Fv variants against a tail fiber assembly protein

The target is a tail fiber assembly protein from the Citrobacter freundii complex.

Target sequence: MPAWIDKPPITHAEEVIKANNEKHGRIVEAVNLMNNNQWVGKAILGRLDVNEMKMYNVWLDYLEKLEAVDPSTASNIIFPDKPC

Starting antibody Fv, numbered sequentially along each chain: VH: QVQLQQWGAGLLKPSETLSLTCAVYGGSISGNLWSWIRQPPGKGLEWIGEILGNGSTLYNPSLKSRVTMSVDTSKNQFSLKVSSVTAADTAVYFCARADLEVRLFDVWGKGTTVTVSS VL: QSVLTQPPSASGTPGQRVSISCSGSSSKVLFFHVWWYQQLPGTAPKLLIFLNDKRPSGVPDRFSGSKSGTSASLAISGLRSEDEADYYCAAFLLRRFVTVFGTGTKVTVL

A model of the two together, with the target as the first chain:
């Protein structure tokens, strides 16, 4: 068979992989940002100040929206806007 | 090597106050986070709360109105009180060290069985 | 209702691999790190895995952990009779500022 005929026409599967990689990359970036600010350790100790608490919750809102994205169901996935 | 010894009254009547104490050996109570966890018979683990050596606390919201924890730095001990007990408070109670950075509950006491009678 | 769900039981024969899941109940259950505890009958729990995948000194390397999103997993490879115990995950819930334990899994060695 010619090489281009061998390739299955699974553009949906390719879209799912691409969306899953984008979702994962955004989650890792957000987790790293929150860890670099030491917000989780401060939350455990009750030491988040007012401004830190606001940003903490803004980034958690973003992470919740990211976790709710289902790459398997849509080719037109709209990722939430990154804070800041 | 840090070790924990715990004690307190094991048999209570409804409405009484549960009071448990945990002594820390081989380390200082200061600079660490200290916790109480309980386990009803045949059931899973439930976190009650935590206290820093400076007296700052964080409690499980479902228990917060009835729970008080305290630290005695001169005796190297921390304590738990649970007011207005019922049969639902029957459990084995554990004290534990919480490492602030890496190891949550890395050292445990042996447990104290508390029974709330009718 | 538990926020972290584990299977109630898991089993294997000596030498096999057993995996235990620990899942948040929804995408709103946010935690960065999972701890795992082994509880032998009649004893206090013992820390087995910390920070998702790290072993304390003295824990054999046949115990391993992983985390992805709101799910985590403990694997026991080379299963031995002494591994028969209850296993609990734990996490700090970022929204609620509380530590929670999973529902627990009884591992049986056949």
């Amino acid at each position: 068979m010619p090489a281009w005929i061998d390739k299955p026409p699974i553009t949906h599967a390719e879209e799912v992989i691409k969306a899953n990689n984008e979702k994962h990359g955004r989650i890792v970036e957000a987790v790293n940002l929150m860890n670099n600010n030491q917000w989780v350790g401060k939350a455990i100790l009750g030491r988040l100040d007012v401004n830190e608490m606001k940003m903490y919750n803004v980034w958690l809102d973003y992470l919740e929206k990211l976790e709710a994205v289902d790459p398997s169901t849509a080719s037109n996935i709209i990722f939430p806007d990154k804070p800041c | 090597q840090v070790q924990l010894q715990q004690w307190g009254a094991g048999l209570l009547k409804p409405s009484e106050t549960l009071s448990l104490t945990c002594a820390v050996y081989g380390g200082s109570i200061s600079g660490n986070l200290w916790s109480w966890i309980r386990q009803p018979p045949g059931k899973g683990l439930e976190w009650i709360g935590e206290i820093l050596g400076n007296g700052s606390t964080l409690y499980n919201p479902s228990l917060k109105s009835r729970v008080t924890m305290s630290v005695d730095t001169s005796k190297n001990q921390f304590s738990l009180k649970v007011s207005s007990v019922t049969a639902a408070d029957t459990a084995v109670y554990f004290c534990a060290r919480a490492d602030l950075e890496v190891r949550l509950f890395d050292v445990w006491g042996k447990g104290t069985t508390v029974t709330v009678s009718s | 209702q538990s926020v972290l769900t584990q299977p109630p039981s898991a089993s294997g024969t000596p030498g096999q691999r057993v995996s235990i899941s620990c899942s948040g109940s929804s995408s709103k259950v946010l935690f960065f790190h999972v701890w795992w505890y082994q509880q032998l009958p009649g004893t206090a729990p013992k820390l087995l895995i910390f920070l998702n995948d790290k072993r304390p000194s003295g824990v054999p390397d046949r115990f391993s952990g992983s985390k992805s999103g709101t799910s985590a997993s403990l694997a026991i490879s080379g299963l031995r009779s002494e591994d028969e115990a209850d296993y609990y995950c734990a996490a700090f819930l970022l929204r609620r500022f509380v530590t929670v334990f999973g529902t627990g899994t009884k591992v049986t060695v056949l």

All structures and binding outcomes here are computed, and none is measured.

(1) Variant light-chain Leu94His is annotated as affinity-lowering in prediction, relative to the starting design. Neither Fv is placed reliably on the target, so contacts cannot explain the effect of this CDR-L3 mutation. The starting design remains the template, the best design so far and the one to which the next mutation is made.

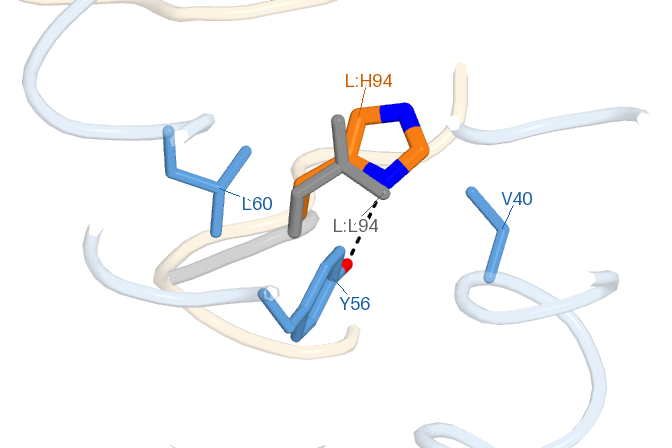
Light-chain Leu94His, with the old side chain in gray, the new one in orange, and target Val40, Tyr56 and Leu60 in blue. Throughout, dashed lines are the polar contacts of just the one model drawn; the text goes by what most predictions agree on, which may be fewer bonds.

(2) For light-chain Phe97Ile, predicted binding improves greatly relative to the template. The Fv now adopts a well-defined pose, in which Ile97 of CDR-L3 rests against the target's helical residues Ala43, Met53 and Tyr56. A compact, branched side chain probably fits this hydrophobic patch more easily than a phenyl ring. The mutation is carried forward.

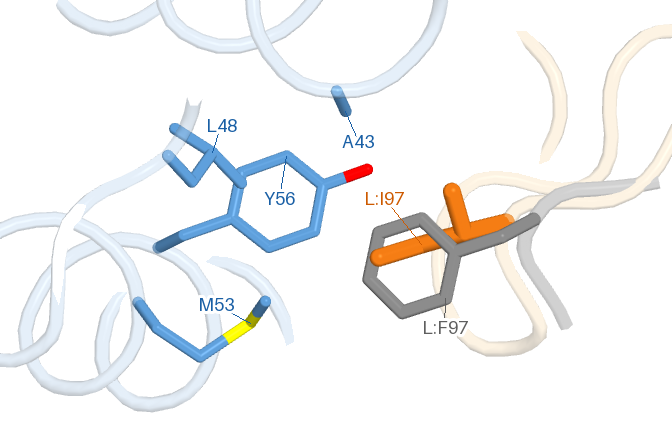
Light-chain Phe97Ile with target Ala43, Leu48, Met53 and Tyr56.

(3) The light-chain Phe32Met variant is expected to lose affinity for the target. In CDR-L1, Phe32 contacts target Val31, Val40 and Leu63. Methionine keeps Val31 and Val40 and reaches Met34 and Asn35, but gives up Leu63. The rigid ring may bridge these helical residues better than a flexible chain does. Phe32 is retained.

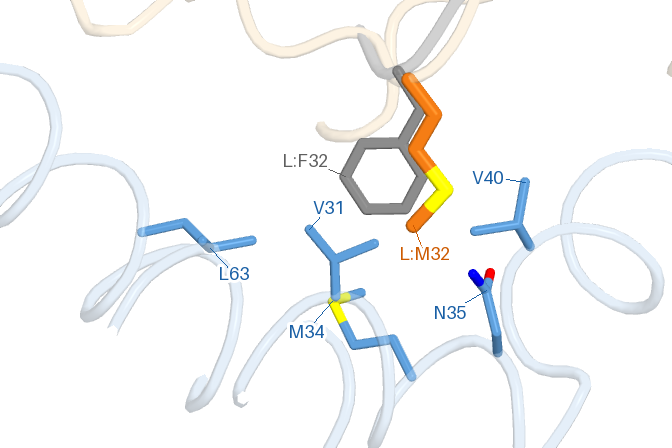
Light-chain Phe32Met with target Val31, Met34, Asn35, Val40 and Leu63.

(4) With light-chain Ile97Val, the modelled binder grips the target far worse. Valine still touches target Ala43 but no longer reaches Met53 or Tyr56, and light-chain Arg95 loses its hydrogen bond to the backbone of target Asn57. The extra carbon of isoleucine appears both to fill the patch and to help seat the neighbouring part of the loop. Ile97 stays.

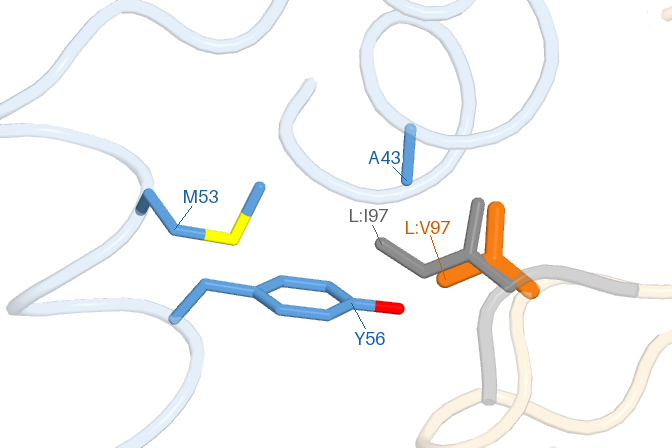
Light-chain Ile97Val with target Ala43, Met53 and Tyr56.

(5) On introducing light-chain Arg95Phe, binding drops sharply, per model. Arg95 in CDR-L3 forms salt bridges with target Asp61 and Glu64, hydrogen-bonds to the side chain and backbone of Asn57, and lies against Leu60. The variant has no dependable pose, plausibly because phenylalanine offers this acidic helical surface neither a positive charge nor side-chain hydrogen-bond donors. The template is unchanged.

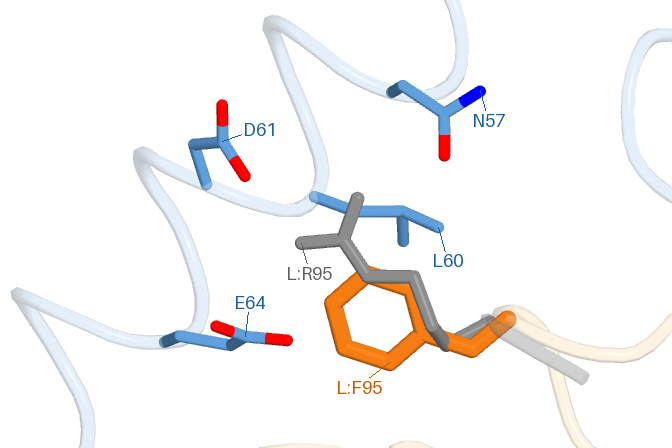
Light-chain Arg95Phe, laid onto the template's pose, with target Asn57, Leu60, Asp61 and Glu64.

(6) If light-chain Leu94Phe is made, binding is predicted to be much poorer. Leu94 sits against target Val40 and Leu60 while its backbone hydrogen-bonds to Tyr56. With phenylalanine, the placement of the Fv becomes uncertain. The ring may be too bulky for a site where the loop backbone approaches the target so closely. Leu94 is kept.

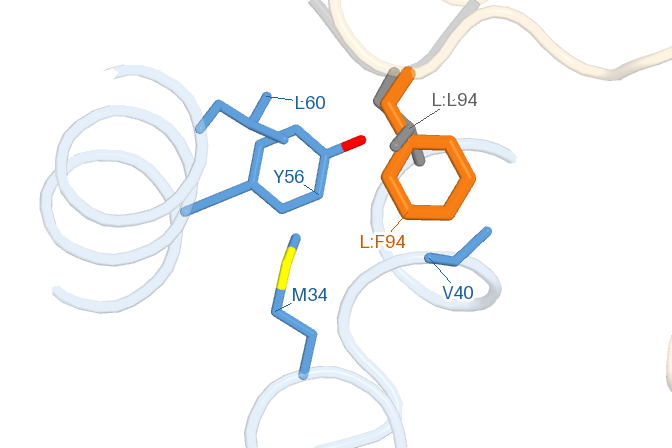
Light-chain Leu94Phe with target Met34, Val40, Tyr56 and Leu60.

(7) Variant heavy-chain Leu52Gln is computed to be affinity-enhancing. Leucine at this CDR-H2 position makes only nonpolar contact with target Leu45. Glutamine preserves that contact and adds a hydrogen bond to the Leu45 backbone, which likely accounts for the gain. Even a hydrophobic target residue can thus offer a polar partner through its main chain. This variant becomes the template.

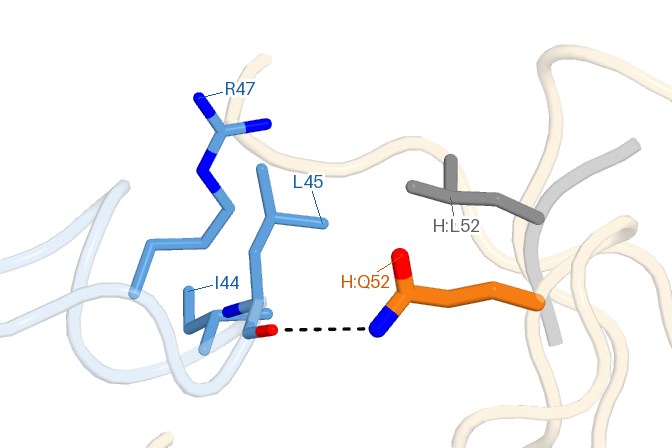
Heavy-chain Leu52Gln with target Ile44, Leu45 and Arg47.

(8) For heavy-chain Leu100Tyr, modelled binding improves relative to the template. Leu100 in CDR-H3 touches target Leu45, whereas tyrosine lies against Ile44 instead. The broad ring may cover Ile44 to advantage while heavy-chain Leu33 and Gln52 engage Leu45, although the exchange of contacts alone does not establish the cause. Tyr100 is carried forward.

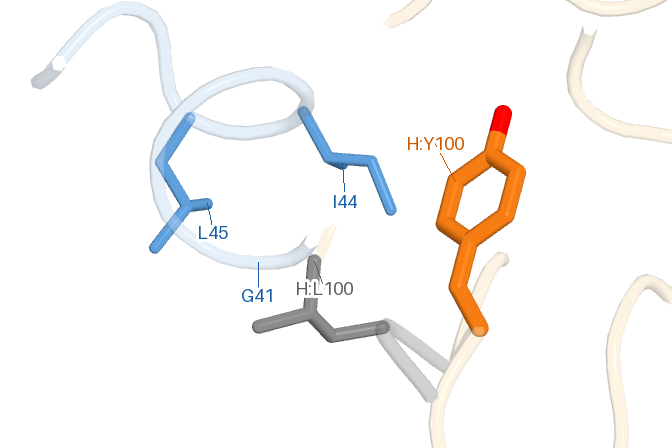
Heavy-chain Leu100Tyr with target Gly41, Ile44 and Leu45.

(9) The light-chain Leu94Phe variant, now built on the template bearing both heavy-chain mutations, is predicted to lose much of its affinity. Leucine again contacts target Val40 and Leu60, with a backbone hydrogen bond to Tyr56, and phenylalanine again leaves the complex poorly defined. The heavy-chain gains evidently do not compensate, and Leu94 stays.

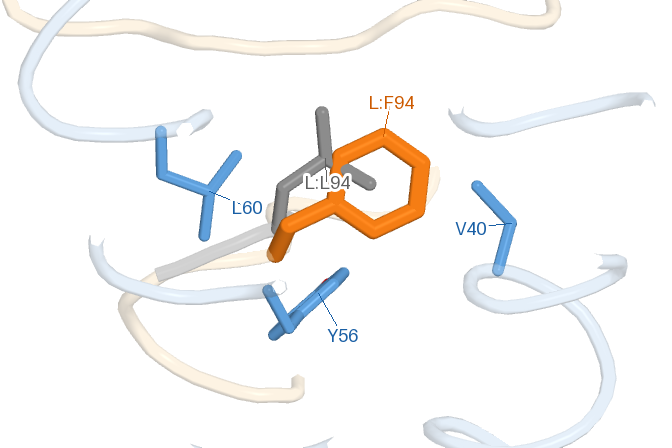
Light-chain Leu94Phe with target Val40, Tyr56 and Leu60.

(10) With light-chain Phe92Tyr, the binder is expected to hold the target far more weakly. Phe92 in CDR-L3 covers target Val40, Ala43 and Ile44, a nonpolar helical face, and the variant yields no reliable binding mode. Tyrosine differs only by a hydroxyl group, which may be crowded here or buried without a partner. The template keeps Phe92.

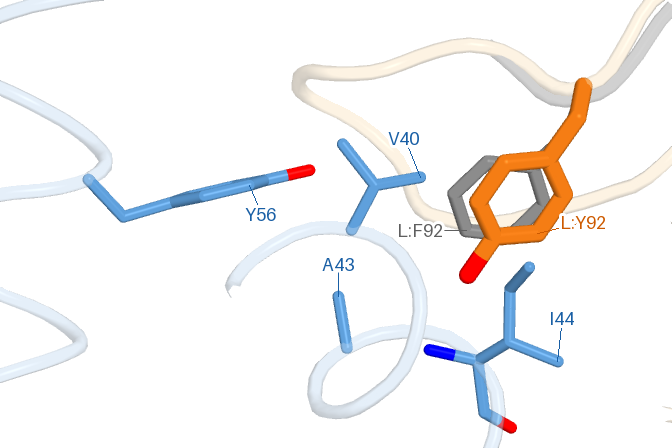
Light-chain Phe92Tyr, laid onto the template's pose, with target Val40, Ala43, Ile44 and Tyr56.

(11) On introducing light-chain Phe92Met, computed binding falls steeply. Without the ring against target Val40, Ala43 and Ile44, the Fv cannot be positioned with confidence. Because methionine is also nonpolar, hydrophobicity alone seems insufficient, and the flat, rigid shape of phenylalanine probably matters. The mutation is not adopted.

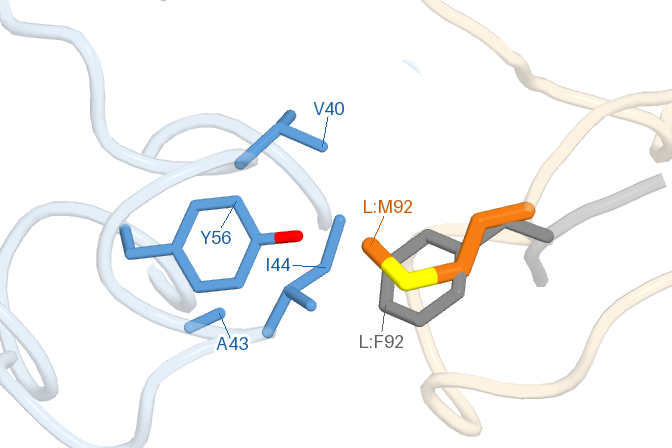
Light-chain Phe92Met with target Val40, Ala43, Ile44 and Tyr56.

(12) If light-chain Ile97Phe is made, restoring the starting residue, predicted binding is poorer. In this background phenylalanine permits a defined pose and meets target Ala43, Met53 and Tyr56, as isoleucine does. The losses lie elsewhere in the light chain: Leu30 leaves target Leu63, Phe92 leaves target Val40, and Arg95 loses its hydrogen bond to the backbone of target Asn57. The larger ring seems to fit at the expense of its neighbours. Ile97 is retained.

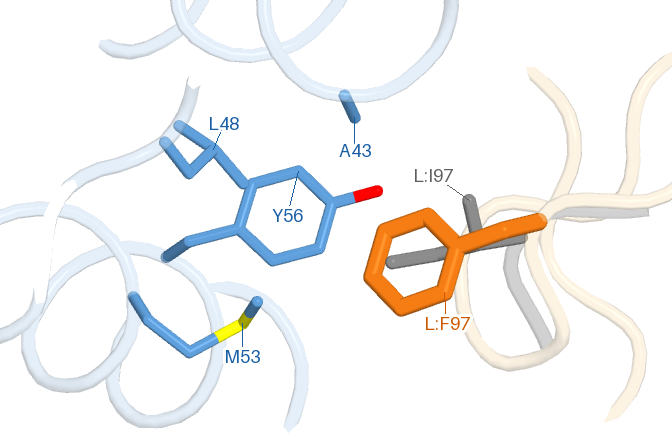
Light-chain Ile97Phe with target Ala43, Leu48, Met53 and Tyr56.

(13) Variant light-chain Ser27Tyr is predicted to be strongly affinity-lowering. Ser27 in CDR-L1 lies against target Glu67 and Ala68, whereas tyrosine finds no consistent contact and the pose shifts. Light-chain Leu30, Thr70 and Phe92 also part from target Leu60, Glu67 and Ala43, respectively. There is probably too little room for a large side chain so near the helix. The template stands.

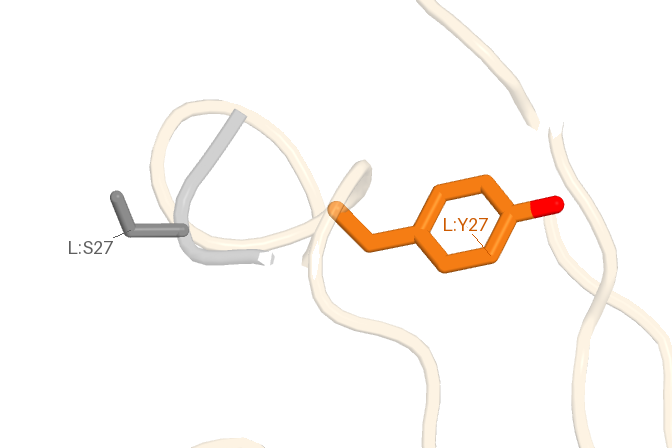
Light-chain Ser27Tyr, with the template laid onto the variant's pose and no target residue near enough to be drawn.

(14) For light-chain Phe92Asn, modelled binding deteriorates severely relative to the template. No trustworthy pose remains. A small polar amide is presumably a poor substitute for the ring on target Val40, Ala43 and Ile44, consistent with the need for both shape and nonpolar character suggested by tyrosine and methionine. Phe92 is kept.

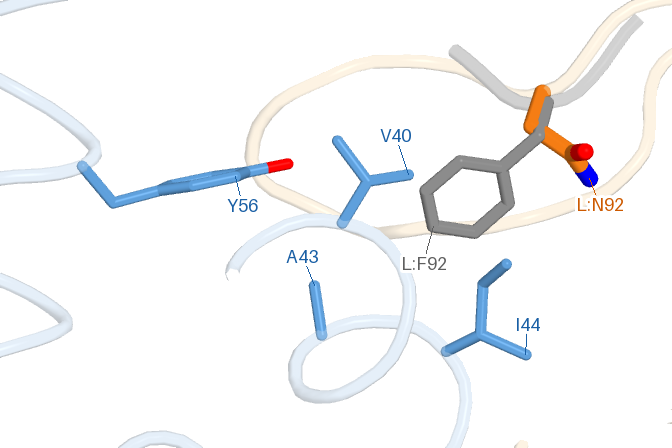
Light-chain Phe92Asn, laid onto the template's pose, with target Val40, Ala43, Ile44 and Tyr56.

(15) The light-chain Ser27Thr variant is expected to keep roughly the affinity of the template. Threonine touches target Glu67 and Ala68 just as serine does, suggesting that the site accepts an added methyl group but gains little from it. The template retains Ser27.

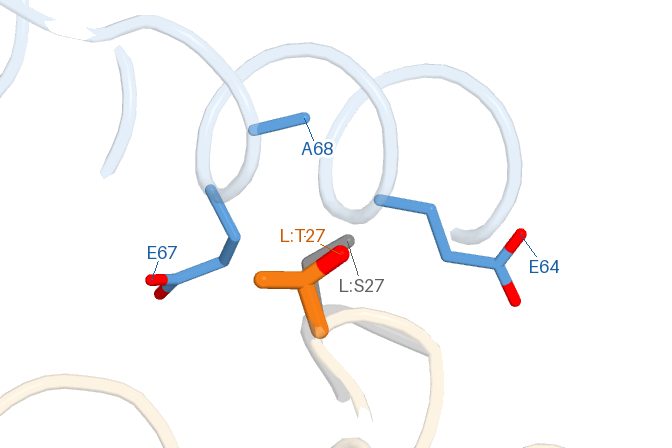
Light-chain Ser27Thr with target Glu64, Glu67 and Ala68.

The best design overall combines heavy-chain Leu52Gln/Leu100Tyr with light-chain Phe97Ile. It has a confidently modelled interface and is predicted to bind far better than the starting Fv.

Final sequence: VH: QVQLQQWGAGLLKPSETLSLTCAVYGGSISGNLWSWIRQPPGKGLEWIGEIQGNGSTLYNPSLKSRVTMSVDTSKNQFSLKVSSVTAADTAVYFCARADYEVRLFDVWGKGTTVTVSS VL: QSVLTQPPSASGTPGQRVSISCSGSSSKVLFFHVWWYQQLPGTAPKLLIFLNDKRPSGVPDRFSGSKSGTSASLAISGLRSEDEADYYCAAFLLRRIVTVFGTGTKVTVL

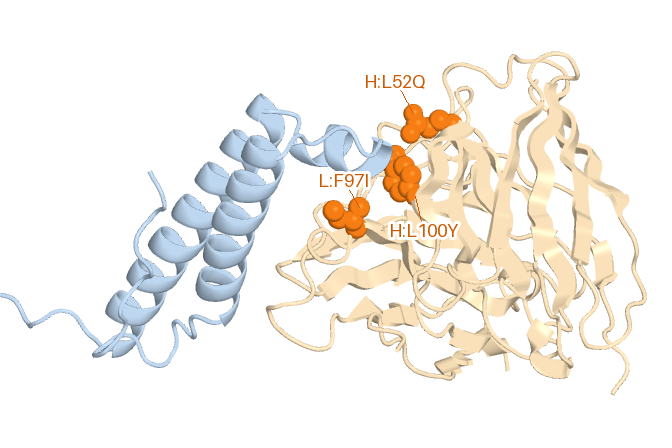
The whole final complex, with the target in pale blue, the binder in pale orange and side chains that differ from the start as orange spheres.

The predictions favor a binder that meets this target's helices mainly through CDR-L3, with closely fitted hydrophobic side chains beside a basic one. Light-chain Phe92 covers target Val40, Ala43 and Ile44; light-chain Leu94 spans target Val40 and Leu60; and light-chain Ile97 fits against target Ala43, Met53 and Tyr56. Light-chain Arg95 supplies hydrogen bonds to target Asn57 and a countercharge for Asp61 and Glu64. In CDR-L1, the preference is for phenylalanine over methionine at position 32 and for a small residue, serine or threonine, at 27. In the heavy chain, it is for a hydrogen-bonding glutamine at 52 beside target Leu45 and a tyrosine at 100 over target Ile44.

In the light chain, the predictions disfavor rings at 27, 94 and 97, shortening Ile97 to valine, and exchanging the charged Arg95 for phenylalanine. They also argue against replacing Phe92, where even tyrosine and methionine are poorly tolerated.